A minibinder against a Bradyrhizobium DUF3658 domain-containing protein

Target sequence: MNREQAEEIHEHLLDVVESLERAEGAISTLGEEARRMFASGLGAAGDAVYYELLFVLYKKFPDLRPPDKEPPHILSTLRWEEVSLPSSISEADIDRIIFSVLHSQWRKTAAIIGWALDRCGELGLVVSDEVLAARLGALAEADCIESQGDLRMWRHSEVRKKPSN

Starting binder sequence: MVLYRFHVSVAVDGKRVYREIIRAIDEDEAVQYAVELLFAFLFKAKAKYGRVDSVRVTLRDEDGEIVAIVEYDKDEGIKVTRR

Here is the predicted structure of the unmutated complex.
Amino acid sequence: MNREQAEEIHEHLLDVVESLERAEGAISTLGEEARRMFASGLGAAGDAVYYELLFVLYKKFPDLRPPDKEPPHILSTLRWEEVSLPSSISEADIDRIIFSVLHSQWRKTAAIIGWALDRCGELGLVVSDEVLAARLGALAEADCIESQGDLRMWRHSEVRKKPSN
Amino acid sequence: MVLYRFHVSVAVDGKRVYREIIRAIDEDEAVQYAVELLFAFLFKAKAKYGRVDSVRVTLRDEDGEIVAIVEYDKDEGIKVTRR
């Protein structure tokens, strides 16, 4: 397969990807249950086009592959001093949740906030991700946890429990 | 040190929105990265649309075989499934 043949095949495969995206768009209008019914099949079809077909081309002609997009940036500027908690939730409740998901190894701030949110859901506590992030920042400022990087940048900062002893 | 390549794909509400090739020491490290991606896309989708029904991160090895699936579902919460 020469370069010109690969470019032609590549264009056809990108057309397939576009058609799948249009189908996904149409399915998304049918409501949650329909989306769930098709999700596995759509995922499988898209993965097959990419990993079984496009990937063959990209192995031979790596420069045909478009650059990867960057993951989402998440920025939060809410400070703990700005937070008003409902009477049903104490600062101590939030700290207990945060410490229950912290680890001795460095973890991305985004992951800790995510696990803390999941824990809140399990406990029936209504707490936003920004409130958890604000509290995490306050704990870092108070030297109650280890941190590195700018904690407002959830994917570009890390936190961990302080080492024992 | 040997780094292994893994393929990560992300779908939000059934729509595939992201793919990446990553390098990791082992499967465990790759799964931790997949969890990071799950929450990044979950937070972005909630911020952009007000709600999200599902986020699915599929982790594959160099041969294309599924190694793990990290999922959020609004009713079931977070689930990590390994082979």

The binder, an 83-residue minibinder, lies across a site built from helices and loops. The target offers a helical face around Asp47, Tyr50, Tyr51 and Phe55, a loop carrying Pro71, Pro72 and Ile74, and a helix running through Ala111, Gly114 and Trp115, with Trp154 nearby. All structures and binding outcomes here are predictions from a modeled interface, not measurements. Each design is compared with the parent sequence, the best one so far. Substitutions always refer to the binder.

1. Glu36Trp/Phe43Met scores below the parent sequence. In the parent, binder Glu36 touches target Lys108, and binder Phe43 nestles among target Ile74, Ile113, Leu117 and Trp154. The design gives up an acid beside a lysine and a rigid ring in a hydrophobic patch. Either could matter, but the model cannot place it reliably.

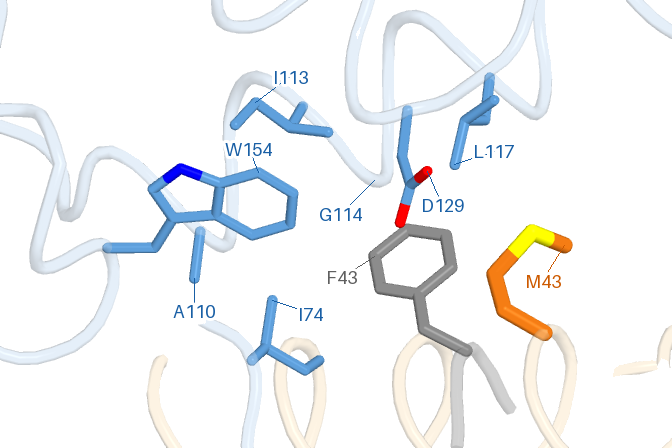
Phe43Met near target Ile74, Leu117 and Trp154, with the old side chain gray, the new one orange and target residues blue. The close-ups each come from a single predicted structure, whose polar contacts are dashed; the description keeps to bonds found in a majority of the models.

2. Val8Met/Arg60Tyr is predicted to diminish binding. Binder Val8 only grazes target Tyr51, while binder Arg60 rests against it. A longer side chain and a new ring might crowd that tyrosine, though the binding position is too uncertain to tell.

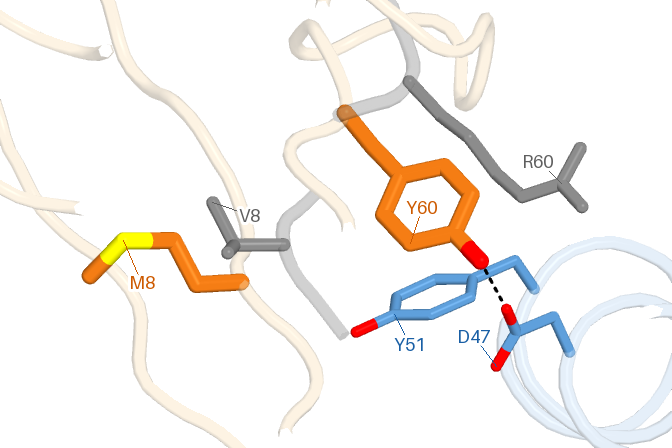
Val8Met/Arg60Tyr beside target Asp47 and Tyr51.

3. Arg60Lys/Asp75Lys scores below the parent. Lysine keeps the charge at binder position 60 but lacks arginine's flat end group to lay against target Tyr51. Binder Asp75 forms a salt bridge with target Arg36, so lysine there could turn attraction into repulsion. No dependable complex emerges to confirm this.

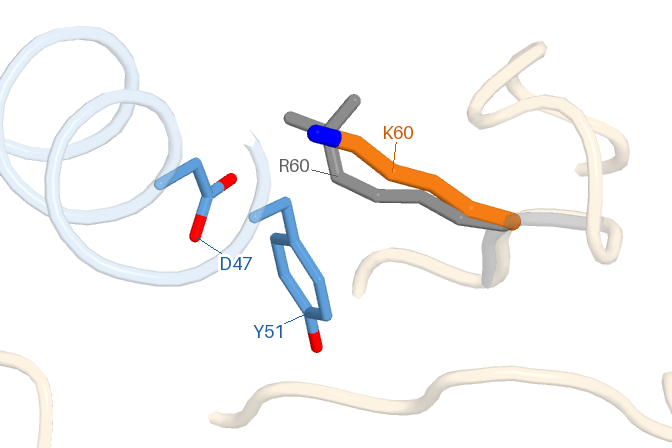
Arg60Lys near target Asp47 and Tyr51, with the variant overlaid on the parent's pose.

4. With Phe39Tyr/Ala40Asp, predicted binding diminishes. Binder Phe39 lies against target Ala111, Gly114 and Trp115, and binder Ala40 touches target Arg155. Both replacements add polar groups, which are costly to bury without partners. The placement is unreliable, so a pairing of the new aspartate with the arginine cannot be assumed.

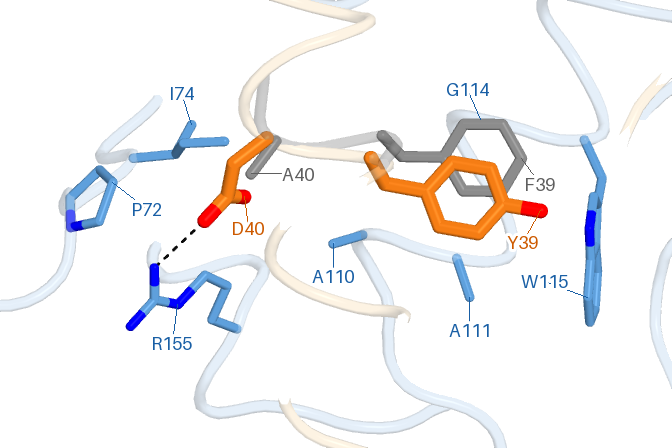
Phe39Tyr/Ala40Asp with target Ala111, Gly114, Trp115 and Arg155.

5. His7Leu/Arg19Ile scores below the parent. Binder His7 meets target Phe55, and binder Arg19 meets target Tyr50. Both original side chains have flat groups suited to aromatic neighbors, which the branched replacements lack. That explanation is tentative, since the model finds no convincing arrangement.

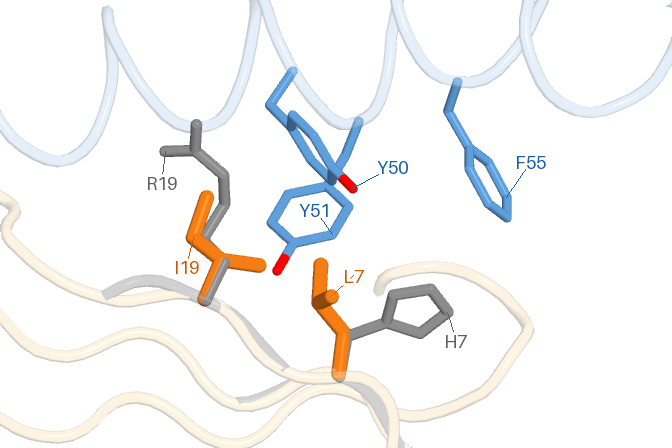
His7Leu/Arg19Ile near target Tyr50, Tyr51 and Phe55, with the variant overlaid on the parent's pose.

6. Phe43Ile/Lys44Val is expected to diminish binding. Isoleucine may not span the patch between target Ile74 and Trp154 as binder Phe43 does, and valine may fall short of target Pro72, which binder Lys44 touches. Both β-branched residues are also less comfortable in a helix. The new contacts remain unresolved.

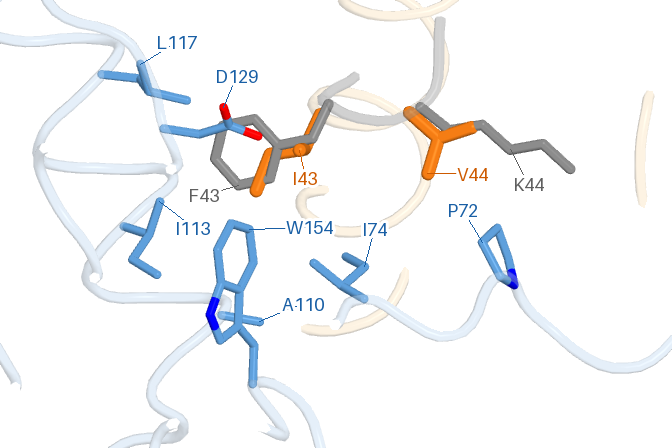
Phe43Ile/Lys44Val with target Pro72, Ile74, Leu117 and Trp154.

7. His7Phe/Phe39Tyr scores below the parent. One substitution offers target Phe55 a more hydrophobic ring, and the other brings a hydroxyl to the surface around target Gly114. Phe39Tyr is shared with design 4, which casts suspicion on it, but neither design isolates it or docks convincingly.

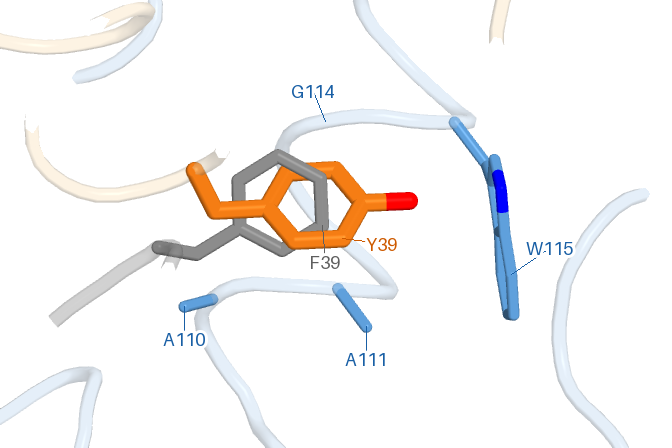
Phe39Tyr against target Ala110, Ala111, Gly114 and Trp115.

8. For Tyr18Trp/Gln32Ala, the prediction is diminished binding. Binder Tyr18 lies along target Lys69, Glu70 and Pro71 and hydrogen-bonds to the Lys69 backbone. Tryptophan is bulkier and may not reproduce that bond, while alanine trims binder Gln32, which only brushes target Arg107. The modeled complex is too doubtful to separate these effects.

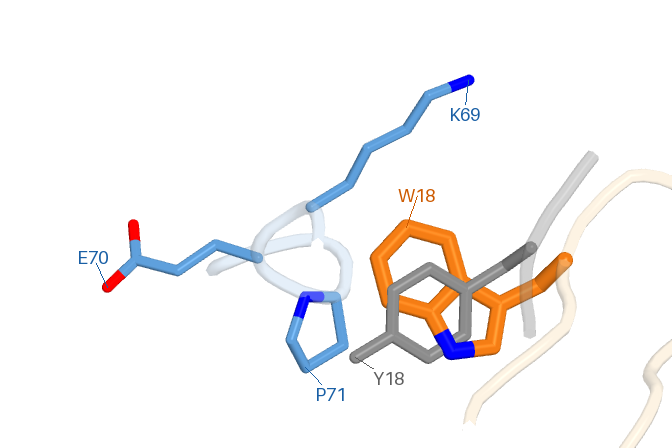
Tyr18Trp beside target Lys69, Glu70 and Pro71.

9. Ser9Asp/Phe41Leu scores below the parent. Binder Ser9 sits at the edge of target Asp47 and Tyr51, so aspartate could bring two negative charges together. Leucine removes the ring that binder Phe41 sets against target Pro72. Both are plausible costs, with no trustworthy structure to check them.

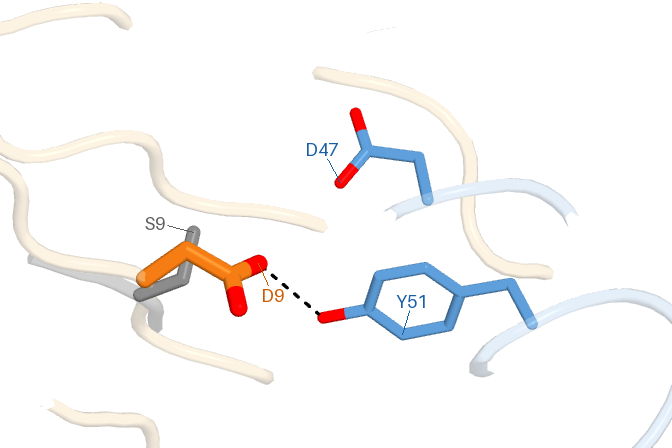
Ser9Asp near target Asp47 and Tyr51.

10. Phe43Met/Arg60Tyr is predicted to diminish binding. It combines substitutions from designs 1 and 2, altering the contacts with the target's Trp154 patch and Tyr51. New partners rescue neither, and the binder's position is again uncertain. The starting sequence remains the parent.

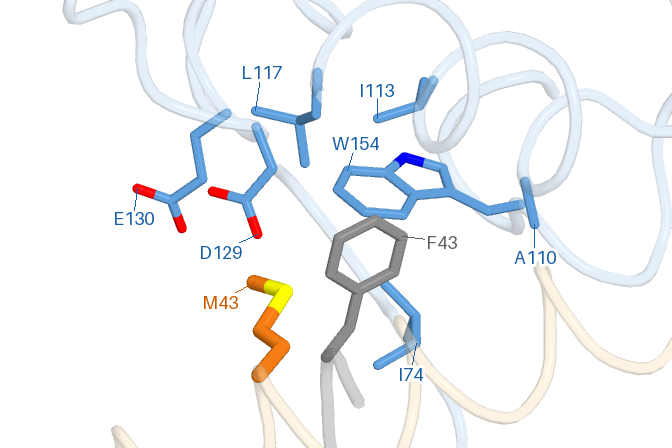
Phe43Met among target Ile74, Ile113, Leu117 and Trp154.

11. Gly14Ile/Glu36Asp scores above the parent and replaces it. Binder Gly14, in a loop, scarcely reaches target Ala39 and Leu42, whereas isoleucine leans against target Ile27 and Arg35. The shorter acid at binder position 36 still touches target Lys108, and binder Arg16 gains a salt bridge to target Glu24. Added hydrophobic contact is a reasonable explanation, although the two substitutions are not tested apart.

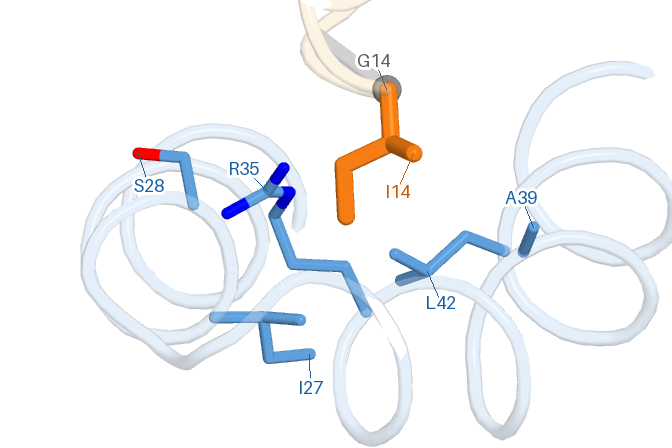
Gly14Ile with target Ile27, Ser28, Arg35, Ala39 and Leu42.

12. Arg16Ile/Arg19Met scores below this new parent. Binder Arg16 forms salt bridges with target Glu24 and Asp47 and hydrogen-bonds to the backbone of target Leu42 and Gly43. Isoleucine trades all this for contact with target Tyr50, while binder Met19 keeps Tyr50 and adds target Tyr51. The binder shifts, and its Tyr18 loses the bond to target Lys69. Extra hydrophobic contact apparently cannot repay the lost polar network.

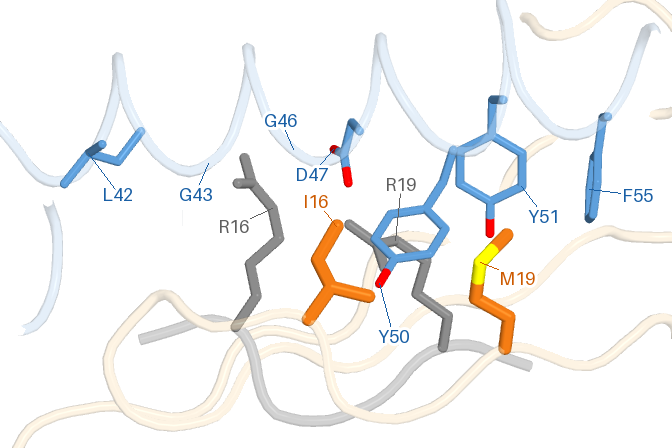
Arg16Ile/Arg19Met near target Leu42, Gly43, Asp47, Tyr50 and Tyr51.

13. His7Leu/Phe39Tyr is predicted to diminish binding sharply. It removes the ring facing target Phe55 and again adds a hydroxyl near target Gly114 and Trp115, leaving no credible placement. Every design containing Phe39Tyr has lost ground, which suggests that a polar tip is unwelcome there, though His7Leu may contribute.

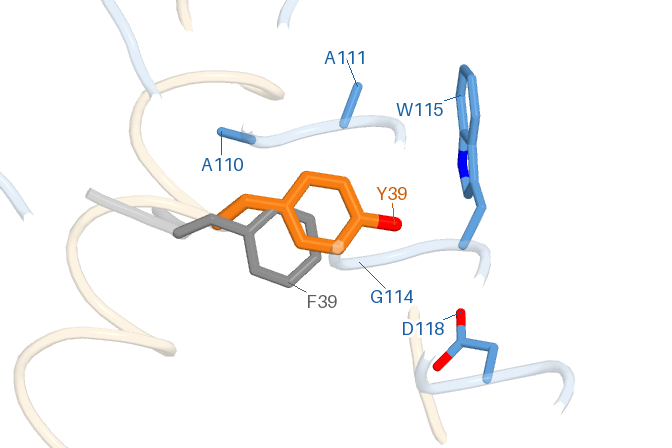
Phe39Tyr near target Ala111, Gly114, Trp115 and Asp118.

14. Phe43Tyr/Ile78Val scores below the parent. Binder Tyr43 gains a hydrogen bond to target Asp129 but loses phenylalanine's contacts with target Ile113 and Gly114. At binder position 78, valine meets target Gly114 and Leu117 instead of Trp115 and Asp118, and a backbone hydrogen bond to Asp118 disappears. The new bonding seems not to offset the rearranged packing.

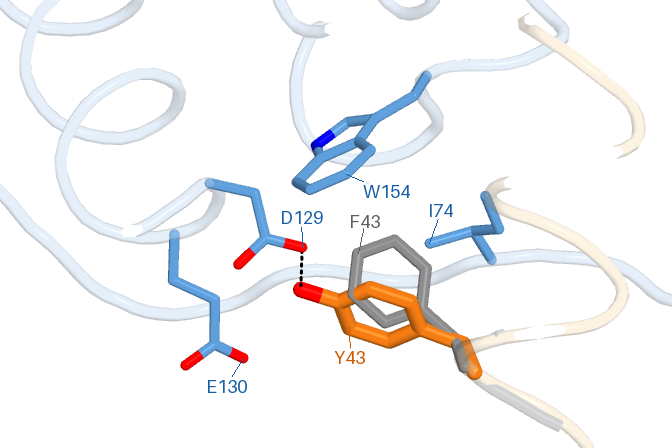
Phe43Tyr with target Ile74, Asp129, Glu130 and Trp154, with the parent overlaid on the new pose.

15. Val35Trp/Leu37Val is predicted to boost binding greatly and is carried forward. Binder Val35 touches target Trp115, but tryptophan covers target Ala111 and Gly114 as well. Such small residues leave a helix surface exposed, which plausibly suits a broad, flat ring. Binder Val37 keeps the contact with target Pro71. Nearby, binder Phe39 leaves target Ala111 and Trp115, binder Gln32 hydrogen-bonds to the target Lys108 backbone, and binder Asp36 reaches target Arg155. Tryptophan looks the likelier contributor, but it is not tested alone.

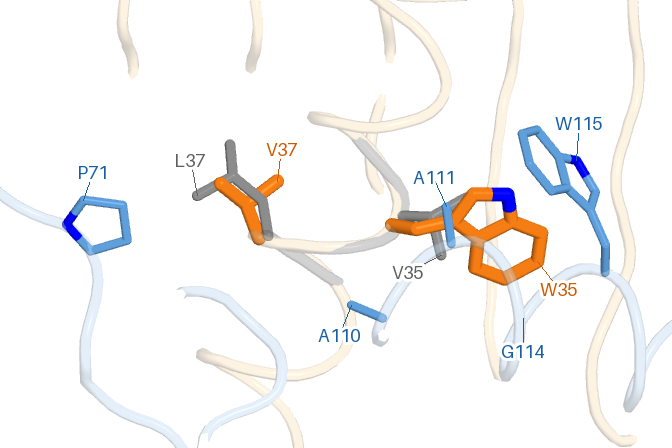
Val35Trp/Leu37Val with target Pro71, Ala111, Gly114 and Trp115, with the parent overlaid on the new pose.

16. His7Phe/Val37Leu scores above the parent and takes its place. Binder His7 touches target Tyr51 and Phe55, while phenylalanine touches only Tyr51. On the same strand, the binder's Val8 backbone gains a hydrogen bond to target Tyr51 and its Ser9 gains one to target Asp47, although contacts with target Asp68 fade. The strand may simply be better seated. Restored binder Leu37 still meets target Pro71, so valine is not essential there. His7Phe also appears in design 7, showing that its partner or background matters.

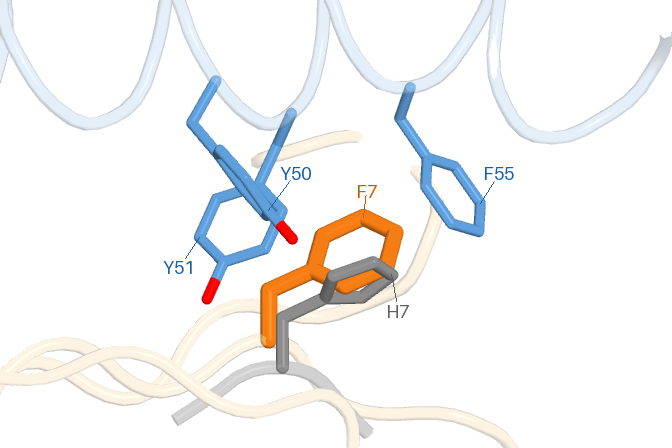
His7Phe beside target Tyr50, Tyr51 and Phe55.

17. Phe39Leu/Ala40Gln scores far below the parent. By now binder Phe39 sits among target Ala110, Ile113, Gly114, Leu117, Asp129 and Trp154, much of the patch that binder Phe43 first occupied. Binder Ala40 fits against target Pro72 and Ile74. Leucine may underfill the first space and glutamine crowd the second, but the model cannot settle on a complex.

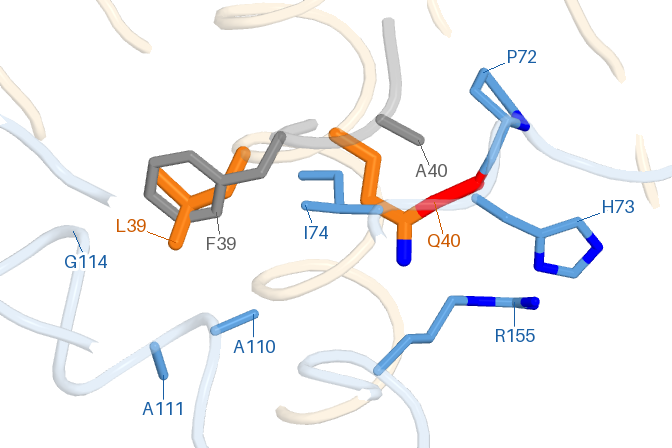
Phe39Leu/Ala40Gln with target Pro72, Ile74, Ala110 and Gly114.

18. Ala40Gln/Phe43Glu brings a large drop in predicted binding. Binder Gln40 keeps alanine's contacts with target Pro72 and Ile74, so glutamine can be accommodated. Binder Glu43 loses phenylalanine's packing against target Ile74, Ser76, Glu130 and Trp154, and sits close to the negative charges of target Asp129 and Glu130. Repulsion and lost packing are the likely costs, despite a new salt bridge from binder Asp36 to target Arg155.

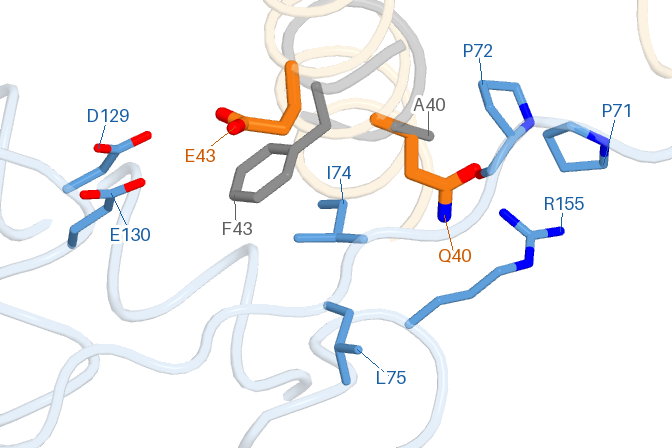
Ala40Gln/Phe43Glu with target Pro72, Ile74, Asp129 and Glu130.

Design 16 is the best overall, scoring far above the start with a confidently modeled interface. It carries His7Phe/Gly14Ile/Val35Trp/Glu36Asp, with the original leucine back at binder position 37.

Final binder sequence: MVLYRFFVSVAVDIKRVYREIIRAIDEDEAVQYAWDLLFAFLFKAKAKYGRVDSVRVTLRDEDGEIVAIVEYDKDEGIKVTRR

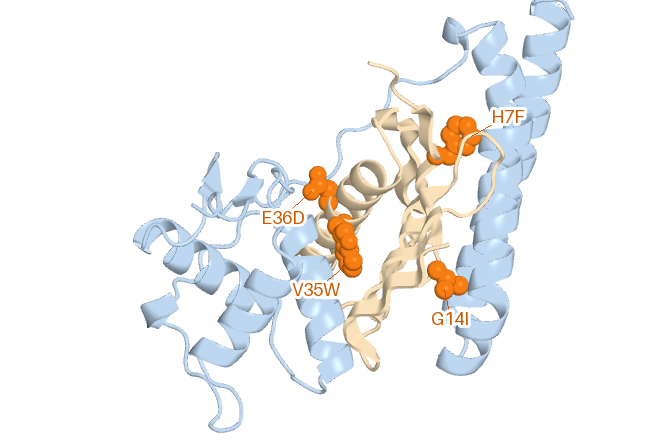
The final complex, with the target pale blue, the binder pale orange and side chains that differ from the start as orange spheres.

The predictions favor a binder helix that presents large, mostly nonpolar rings: tryptophan at 35 over target Ala111, Gly114 and Trp115, phenylalanine at 39 against target Ile113, Leu117 and Trp154, and phenylalanine at 43 beside target Ile74. Binder Leu37, Ala40 and Phe41 line the target's proline loop, and a short acid at 36 pairs with target Lys108.

Beyond the helix, they favor an aromatic ring at binder position 7 against target Tyr51 and a hydrophobic side chain at 14 against target Ile27. Polar contacts are worth keeping too: binder Arg16 near target Glu24, Tyr18 bonded to the target Lys69 backbone, Ser9 and Arg60 facing target Asp47, and loop and strand acids near target Arg35 and Arg36.

The predictions disfavor adding hydroxyls to the binder's rings at 39 and 43, replacing those rings with aliphatic chains, placing acids beside target Asp47, Asp129 or Glu130, and exchanging the binder's interface arginines for hydrophobic residues. Because every design changes two positions, these preferences are inferred from pairs, and they are firmest where several designs agree, as at 39 and 43.